The target is a universal stress protein from Streptomyces.

Target sequence: MIVLGSRKLSARQELFTAASVALPVTAHAHCPVVVVREWEHTVVAEPYLVVGVDGSPASQAAVDFAFEEAELRGAQVRALSVWQRPLLGVLDEEKALGECRETLYEAVAGRRESHPDVALHHEVMTGHPVEVLVRESQHALALVTGTRGLGGFAGMLLGSVSQGALHHAQCPVVTVPARDDRPSPPPH

Starting binder: MRYRVVYAPGASFVIDRDDIEAGTVDEIDFLINGERAIFDVDVQQPEPNFVLLLSSATDADGNTYWLDIEFELRPDGLAAAIDGRPVRVVPL

Computed backbone of the complex, before any changes:
Amino acid sequence: MIVLGSRKLSARQELFTAASVALPVTAHAHCPVVVVREWEHTVVAEPYLVVGVDGSPASQAAVDFAFEEAELRGAQVRALSVWQRPLLGVLDEEKALGECRETLYEAVAGRRESHPDVALHHEVMTGHPVEVLVRESQHALALVTGTRGLGGFAGMLLGSVSQGALHHAQCPVVTVPARDDRPSPPPH
Amino acid sequence: MRYRVVYAPGASFVIDRDDIEAGTVDEIDFLINGERAIFDVDVQQPEPNFVLLLSSATDADGNTYWLDIEFELRPDGLAAAIDGRPVRVVPL
């Protein structure tokens, strides 16, 4: 596990600093990376972790990390799947939402049994994944994401959710690579 | 050089590779079934040959629509994916 600090500065300085250090490390790490903010954020009395779930190998590794960490810290897990309505719509929104619910259920299946002292909340939400996850983790111990999701270019090591979380989250961010899969080197 | 990025039949936009490389894309003029929608853009560059545009538009009723656009900068062209799915890119 790698731990990085991030300093809150002006909006312009914050953007450049996060991009210049956290992104290269998280893109090439073979282990979970924790990015910690230097300024105070408020943690509630009943601590929790937020984890984003999309059915990808990296998001499954992120779920496993979140349960292990929650057990160590005496925290709850909030496992969230965010369905983003396509710009041009879908034929059957209830079917699409049902598939998200199934994916989320499968991702957390058995974790309550293997971690019986960890309270679990899981929910499908609608909206933009970064906006929703940042909002829901505002007072969390950490926001946990996979390094990448199901789509995108094969050579792209960080997805939009992990990058958005690193730029916008108001709590520590943990980016988790897929288990037993190493990130590919950048294309040359 | 300029490209047309085709999200779907009747839904496309034009973009200049030089603006992508410079990180100076501020908005996308998306043509959807003959009508224009202006998307505000937040540019991210996770790796030297990949650029991510986190794009959004708000309609008159206050509803926000999001579009995540990924570009791969190739020596001989440009490839794109929208919301994680590859799309057609046509040189102009």
């Amino acid at each position: 596990m790698i731990v990085l600090g991030s300093r809150k500065l002006s909006a312009r300085q914050e953007l450049f600093t996060a991009a210049s250090v956290a992104l290269p490390v998280t893109a090439h790490a073979h282990c979970p990376v924790v990015v910690v903010r230097e300024w105070e954020h408020t943690v509630v009395a009943e601590p929790y972790l937020v984890v984003g779930v999309d059915g990808s190998p990296a998001s499954q590794a992120a779920v496993d990390f979140a349960f292990e960490e929650a057990e160590l810290r005496g925290a709850q897990v909030r496992a969230l799947s965010v369905w983003q309505r396509p710009l041009l719509g879908v034929l059957d929104e209830e079917k699409a939402l049902g598939e998200c619910r199934e994916t989320l259920y499968e991702a957390v299946a058995g974790r309550r049994e293997s971690h019986p002292d960890v309270a679990l909340h899981h929910e499908v939400m609608t909206g933009h994944p970064v906006e929703v996850l940042v909002r829901e983790s505002q007072h969390a111990l950490a926001l946990v994401t996979g390094t990448r999701g199901l789509g995108g270019f094969a050579g792209m090591l960080l997805g939009s959710v992990s990058q958005g979380a690193l730029h916008h989250a108001q709590c520590p961010v943990v980016t988790v690579p897929a288990r037993d899969d190493r990130p590919s080197p950048p294309p040359h | 050089m300029r490209y047309r990025v085709v999200y779907a039949p009747g839904a496309s936009f034009v973009i200049d590779r030089d603006d992508i490389e410079a990180g100076t894309v501020d908005e996308i003029d998306f043509l959807i079934n003959g009508e224009r929608a202006i998307f505000d853009v937040d540019v991210q560059q996770p790796e030297p040959n990949f650029v991510l545009l986190l794009s959004s538009a708000t309609d008159a009723d206050g509803n926000t629509y999001w579009l995540d656009i990924e570009f791969e900068l190739r020596p001989d062209g440009l490839a794109a994916a929208i919301d994680g799915r590859p799309v057609r890119v046509v040189p102009l």

All structures here are predicted, and every verdict on binding is computed from them rather than measured.

The first design combines I32M and A80L in the binder's third and seventh strands. Ile32 rests against target Leu87, while Ala80 only grazes target Phe153. Per the model, the pair probably lowers affinity. No reliable pose emerges, leaving the blame unassigned, and the starting binder remains the working design.

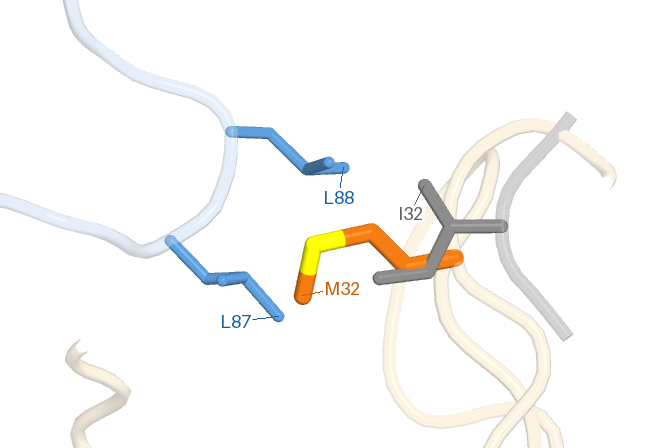
I32M is overlaid on the earlier pose near Leu87 and Leu88, with the old side chain gray, the new one orange and target residues blue. Throughout, dashed lines are the polar contacts of just the one model drawn; the text counts only contacts that most of the models share.

W66D replaces a sixth-strand tryptophan that packs against target His128 and hydrogen-bonds through its backbone to target Gln84. Against the working design, the variant is predicted to bind more weakly. Its placement is uncertain, but a small carboxylate presumably cannot replace the broad indole surface.

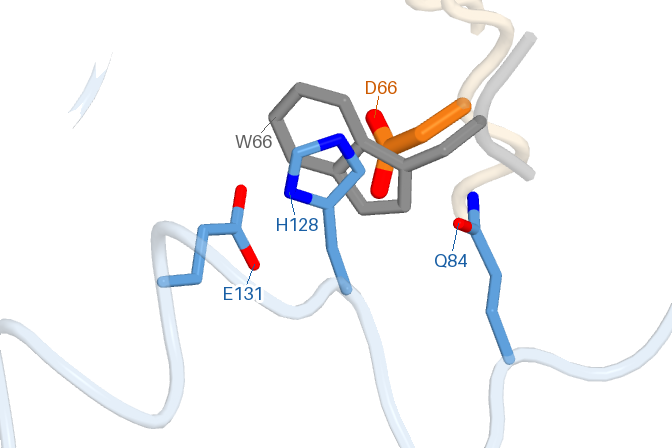
W66D is shown with target Gln84, His128 and Glu131.

E47D shortens a loop glutamate that lies against target Leu157 and hydrogen-bonds to its backbone. With this mutation, the binder is expected to track the working design closely. Asp47 gives up those contacts and merely brushes target His28, suggesting that they contribute little. Glu47 stays.

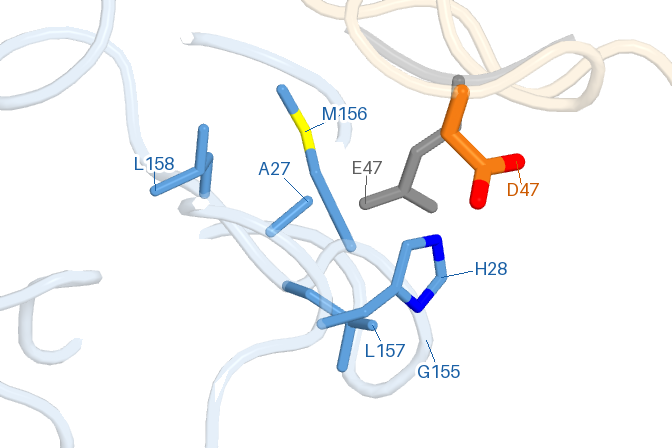
E47D is shown with target His28 and the Gly155 to Leu158 loop.

Next come S55A and D68T. Ser55, in the fifth strand, has no persistent target contact; Asp68, in the sixth, hydrogen-bonds to target His128. Together they yield a binder predicted to grip more firmly, and both enter the working design. Ala55 makes no steady contact either, while Thr68 keeps the hydrogen bond and adds packing against target Ser160. Elsewhere, binder Trp66 gains contact with target Glu131, and binder Ile32 leaves target Leu87. Threonine suits strands and offers both a hydroxyl and a methyl, which may help, though neither mutation is tested alone.

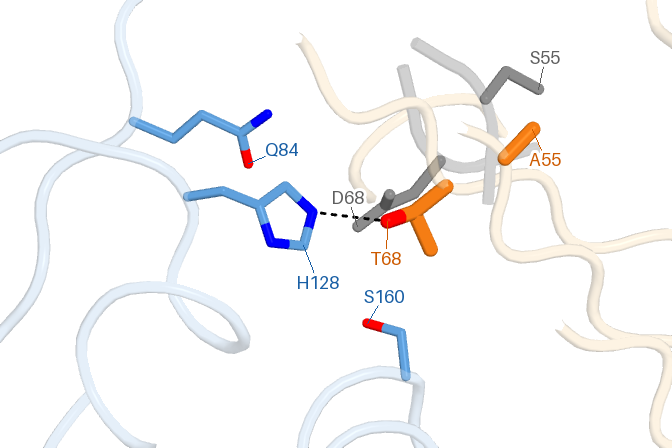
D68T and S55A are shown with target Gln84, His128 and Ser160.

A79L and D83E enlarge two residues: Ala79, which meets target Phe153 from the seventh strand, and Asp83, a loop residue that packs against and hydrogen-bonds to target Gln84. In the model, this combination probably reduces affinity, and it is dropped. Crowding at either site is conceivable, but no dependable pose is available to tell.

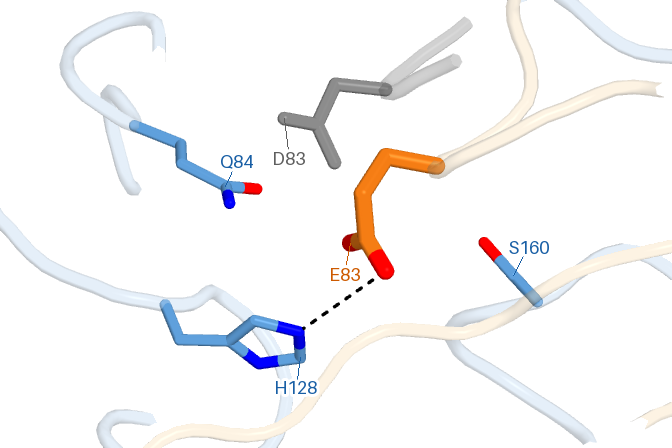
D83E is shown with target Gln84, His128 and Ser160.

W66D is now applied to the updated binder, whose Trp66 touches target His128, Glu131 and His168. The variant is computed to bind far more weakly than the working design. The complex is poorly defined; plausibly, aspartate both removes ring packing and brings a negative charge near Glu131.

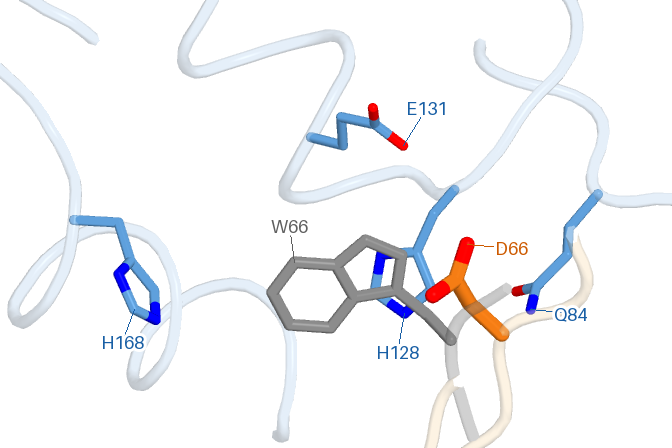
W66D is shown with target Gln84, His128, Glu131 and His168.

D83N turns the carboxylate that hydrogen-bonds to target Gln84 into an amide. With it included, the binder is predicted to outbind the working design by a wide margin, and takes its place. Asn83 still packs against Gln84 but now hydrogen-bonds to target His128. Binder Asp42 meanwhile switches from target His168 to His167, and binder Pro46 reaches target Leu23. A neutral amide can donate as well as accept hydrogen bonds and costs less to bury, which may explain the gain.

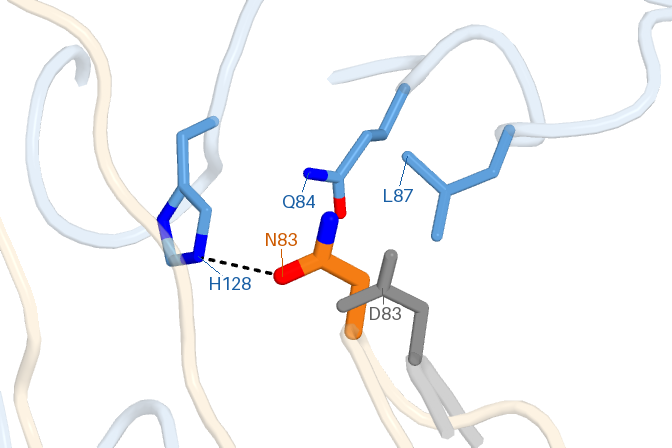
D83N is shown with target Gln84, Leu87 and His128.

E47P and A80K alter the glutamate bonded to the backbone of target Leu157 and the alanine at the fringe of target Phe153. The resulting binder is expected to grip far less firmly and is set aside. The model cannot place it with confidence. Since aspartate is tolerated at position 47, losing the hydrogen bond seems an insufficient explanation; proline's rigidity or lysine's bulk and charge could be responsible.

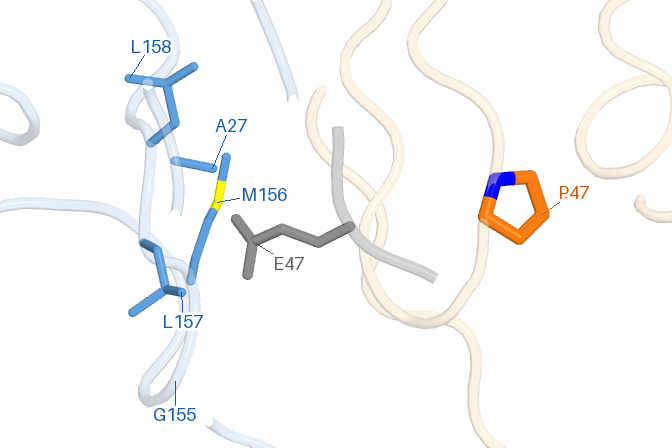
E47P is overlaid on the earlier pose beside target Ala27 and Gly155 to Leu158.

P46L changes a loop proline nestled against target Leu23, Leu158 and Gln163. According to the model, it probably lowers affinity. Leu46 retains both leucine contacts but trades Gln163 for target Ala27. Proline's compact ring may fit better or hold the loop in shape, and it is kept.

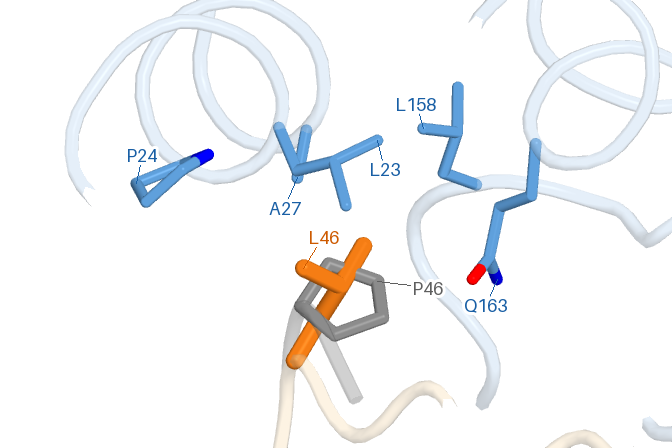
P46L is shown with target Leu23, Ala27, Leu158 and Gln163.

D42L and L54N swap polar and nonpolar character on adjacent strands. Asp42 packs against and hydrogen-bonds to target His167, while Leu54 covers target Gly164 and His167. Compared with the working design, the variant has much weaker predicted binding. Leu42 touches target Leu15 and His167 but cannot form the hydrogen bond, and Asn54 scarcely reaches Gly164. Binder Asn83 also loses its bond to target His128. Either mutation could be costly, and neither is retained.

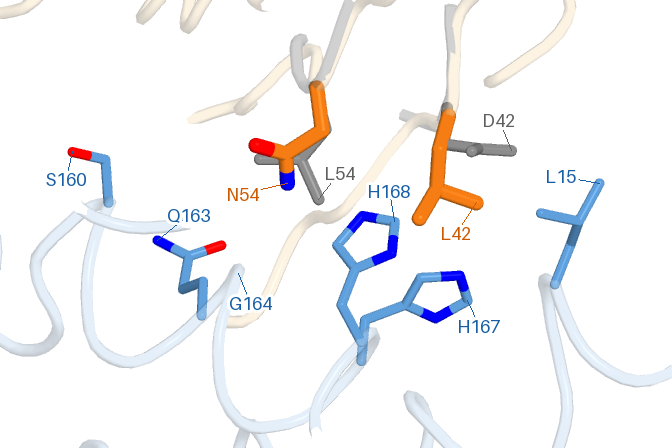
D42L and L54N are shown with target Leu15, Gly164, His167 and His168.

W66D is tried in the Asn83 background, where Trp66 spans target His128, Val130, Glu131 and His168. Carrying it, the binder is expected to fall far short of the working design. Again no trustworthy pose results, consistent with the indole serving as an anchor.

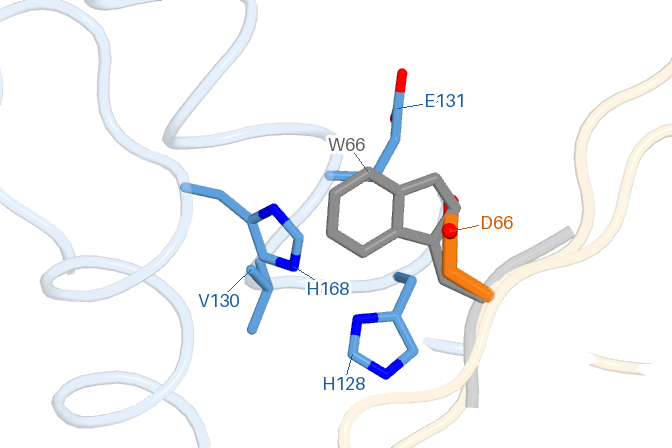
W66D is overlaid on the earlier pose among target His128, Val130, Glu131 and His168.

L52A trims a fifth-strand leucine lying against target Ser160 and Gln163. This yields a much looser predicted grip, so Leu52 stays. Ala52 reaches only Ser160, and the hydrogen bonds from binder Asp42 and Gln44 to target His167 disappear. Leucine's bulk apparently fills space against the helix and keeps neighboring contacts aligned.

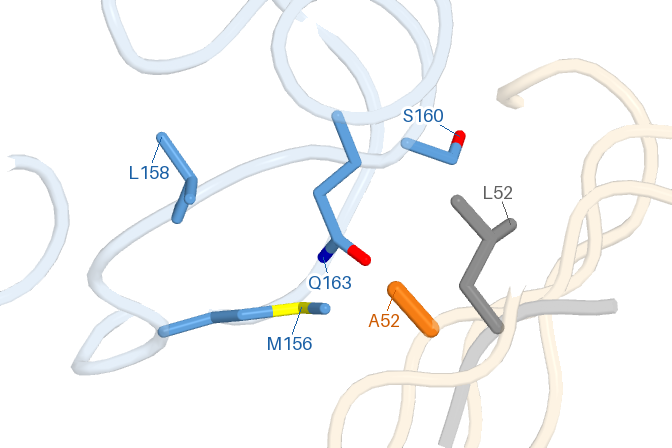
L52A is shown with target Met156, Leu158, Ser160 and Gln163.

L54H puts an imidazole in place of the leucine over target Gly164 and His167. Per the model, affinity probably drops sharply, and the mutation is discarded. No convincing pose is found. Glycine leaves the helix surface exposed, and an aliphatic side chain likely covers it better than a polar one, a reading that also fits the Asn54 design.

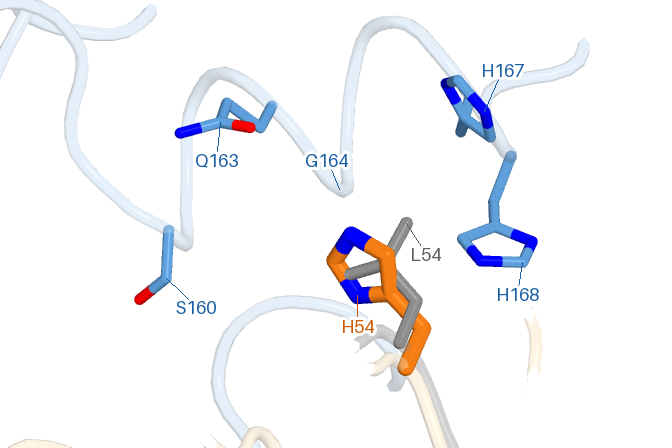
L54H is shown with target Gln163, Gly164, His167 and His168.

Q44L replaces a fourth-strand glutamine that touches target Leu23 and hydrogen-bonds to target His167. The variant is predicted to bind more tightly and becomes the working design. Leu44 packs against Leu23, Gln163 and His167, suggesting that nonpolar coverage here is worth more than the lost hydrogen bond.

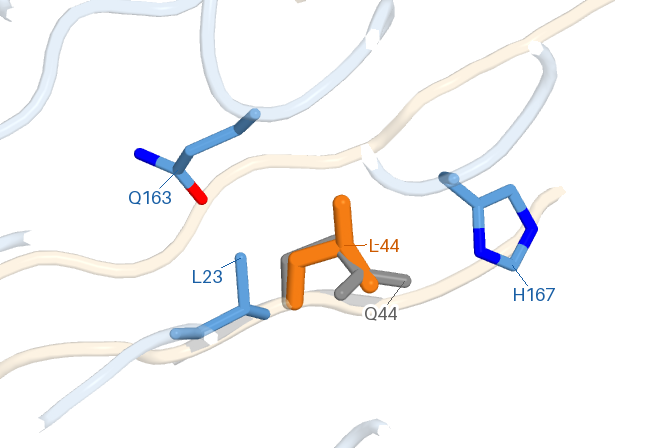
Q44L is shown with target Leu23, Gln163 and His167.

F50H changes the fifth-strand ring that sits against target Phe153, Gly155 and Met156. With histidine there, the binder is expected to underperform the working design. His50 keeps Phe153 and Met156 but loses Gly155, and the bond from binder Asn83 to target His128 lapses. This greasy loop seems to prefer the larger, nonpolar phenylalanine, which stays.

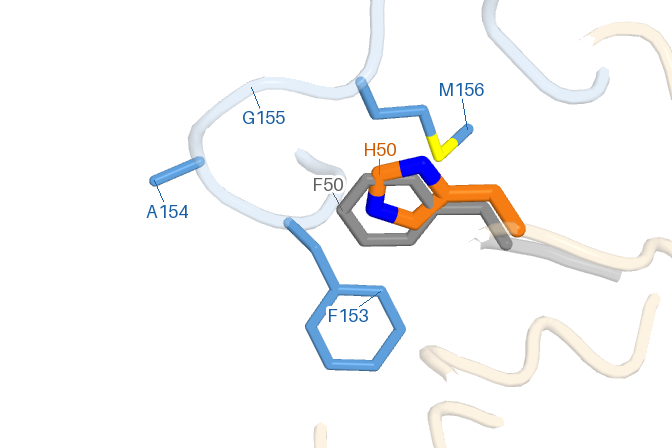
F50H is shown with the target's Phe153 to Met156 loop.

F30W and L44S change a third-strand phenylalanine that skims target Leu87 and the leucine lying across target Leu23, Gln163 and His167. The pair gives a binder computed to grip far less firmly. Trp30 has no lasting target contact. Ser44 hydrogen-bonds to Gln163 and His167 but loses Leu23, and binder Asp42 lets go of His167. Lost nonpolar packing would agree with the Q44L result, although Trp30 may share the blame.

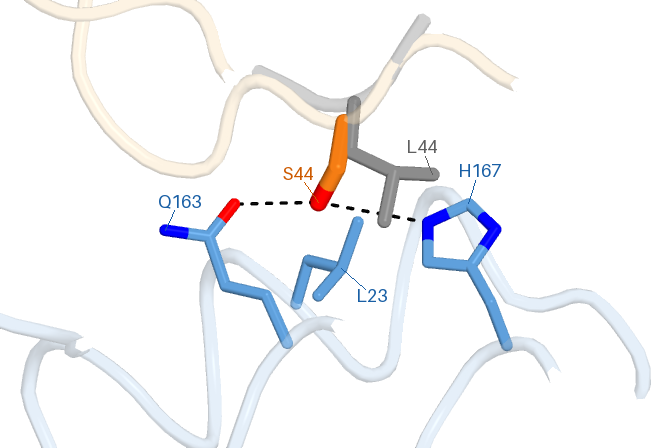
L44S is shown with target Leu23, Gln163 and His167.

The best design overall carries Q44L, S55A, D68T and D83N. It has a confidently modelled interface and is predicted to bind far better than the starting binder.

Final binder: MRYRVVYAPGASFVIDRDDIEAGTVDEIDFLINGERAIFDVDVLQPEPNFVLLLASATDADGNTYWLTIEFELRPDGLAAAINGRPVRVVPL

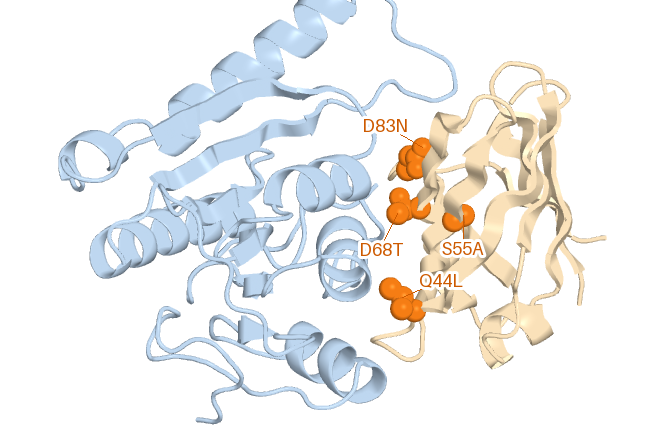
The final complex shows the target in pale blue and the binder in pale orange, with mutated side chains as orange spheres.

The predictions favor a binder that covers this target with well-fitted nonpolar side chains. Leucines at binder positions 44, 52 and 54 line the target helix from Ser160 to His167, Pro46 meets target Leu23 and Leu158, Phe50 lies on the target's Phe153 loop, and Trp66 spans target His128, Val130, Glu131 and His168. Near target His128, the preference is for neutral hydrogen-bonding groups, most clearly Asn83, with Thr68 supported only alongside Ala55. Binder Asp42 supplies a hydrogen bond to target His167, though its value is not isolated, and position 47 accepts either acidic residue. The changes to avoid are shrinking the nonpolar anchors, making them polar or charged, replacing Pro46 with leucine, and restoring a negative charge at position 83.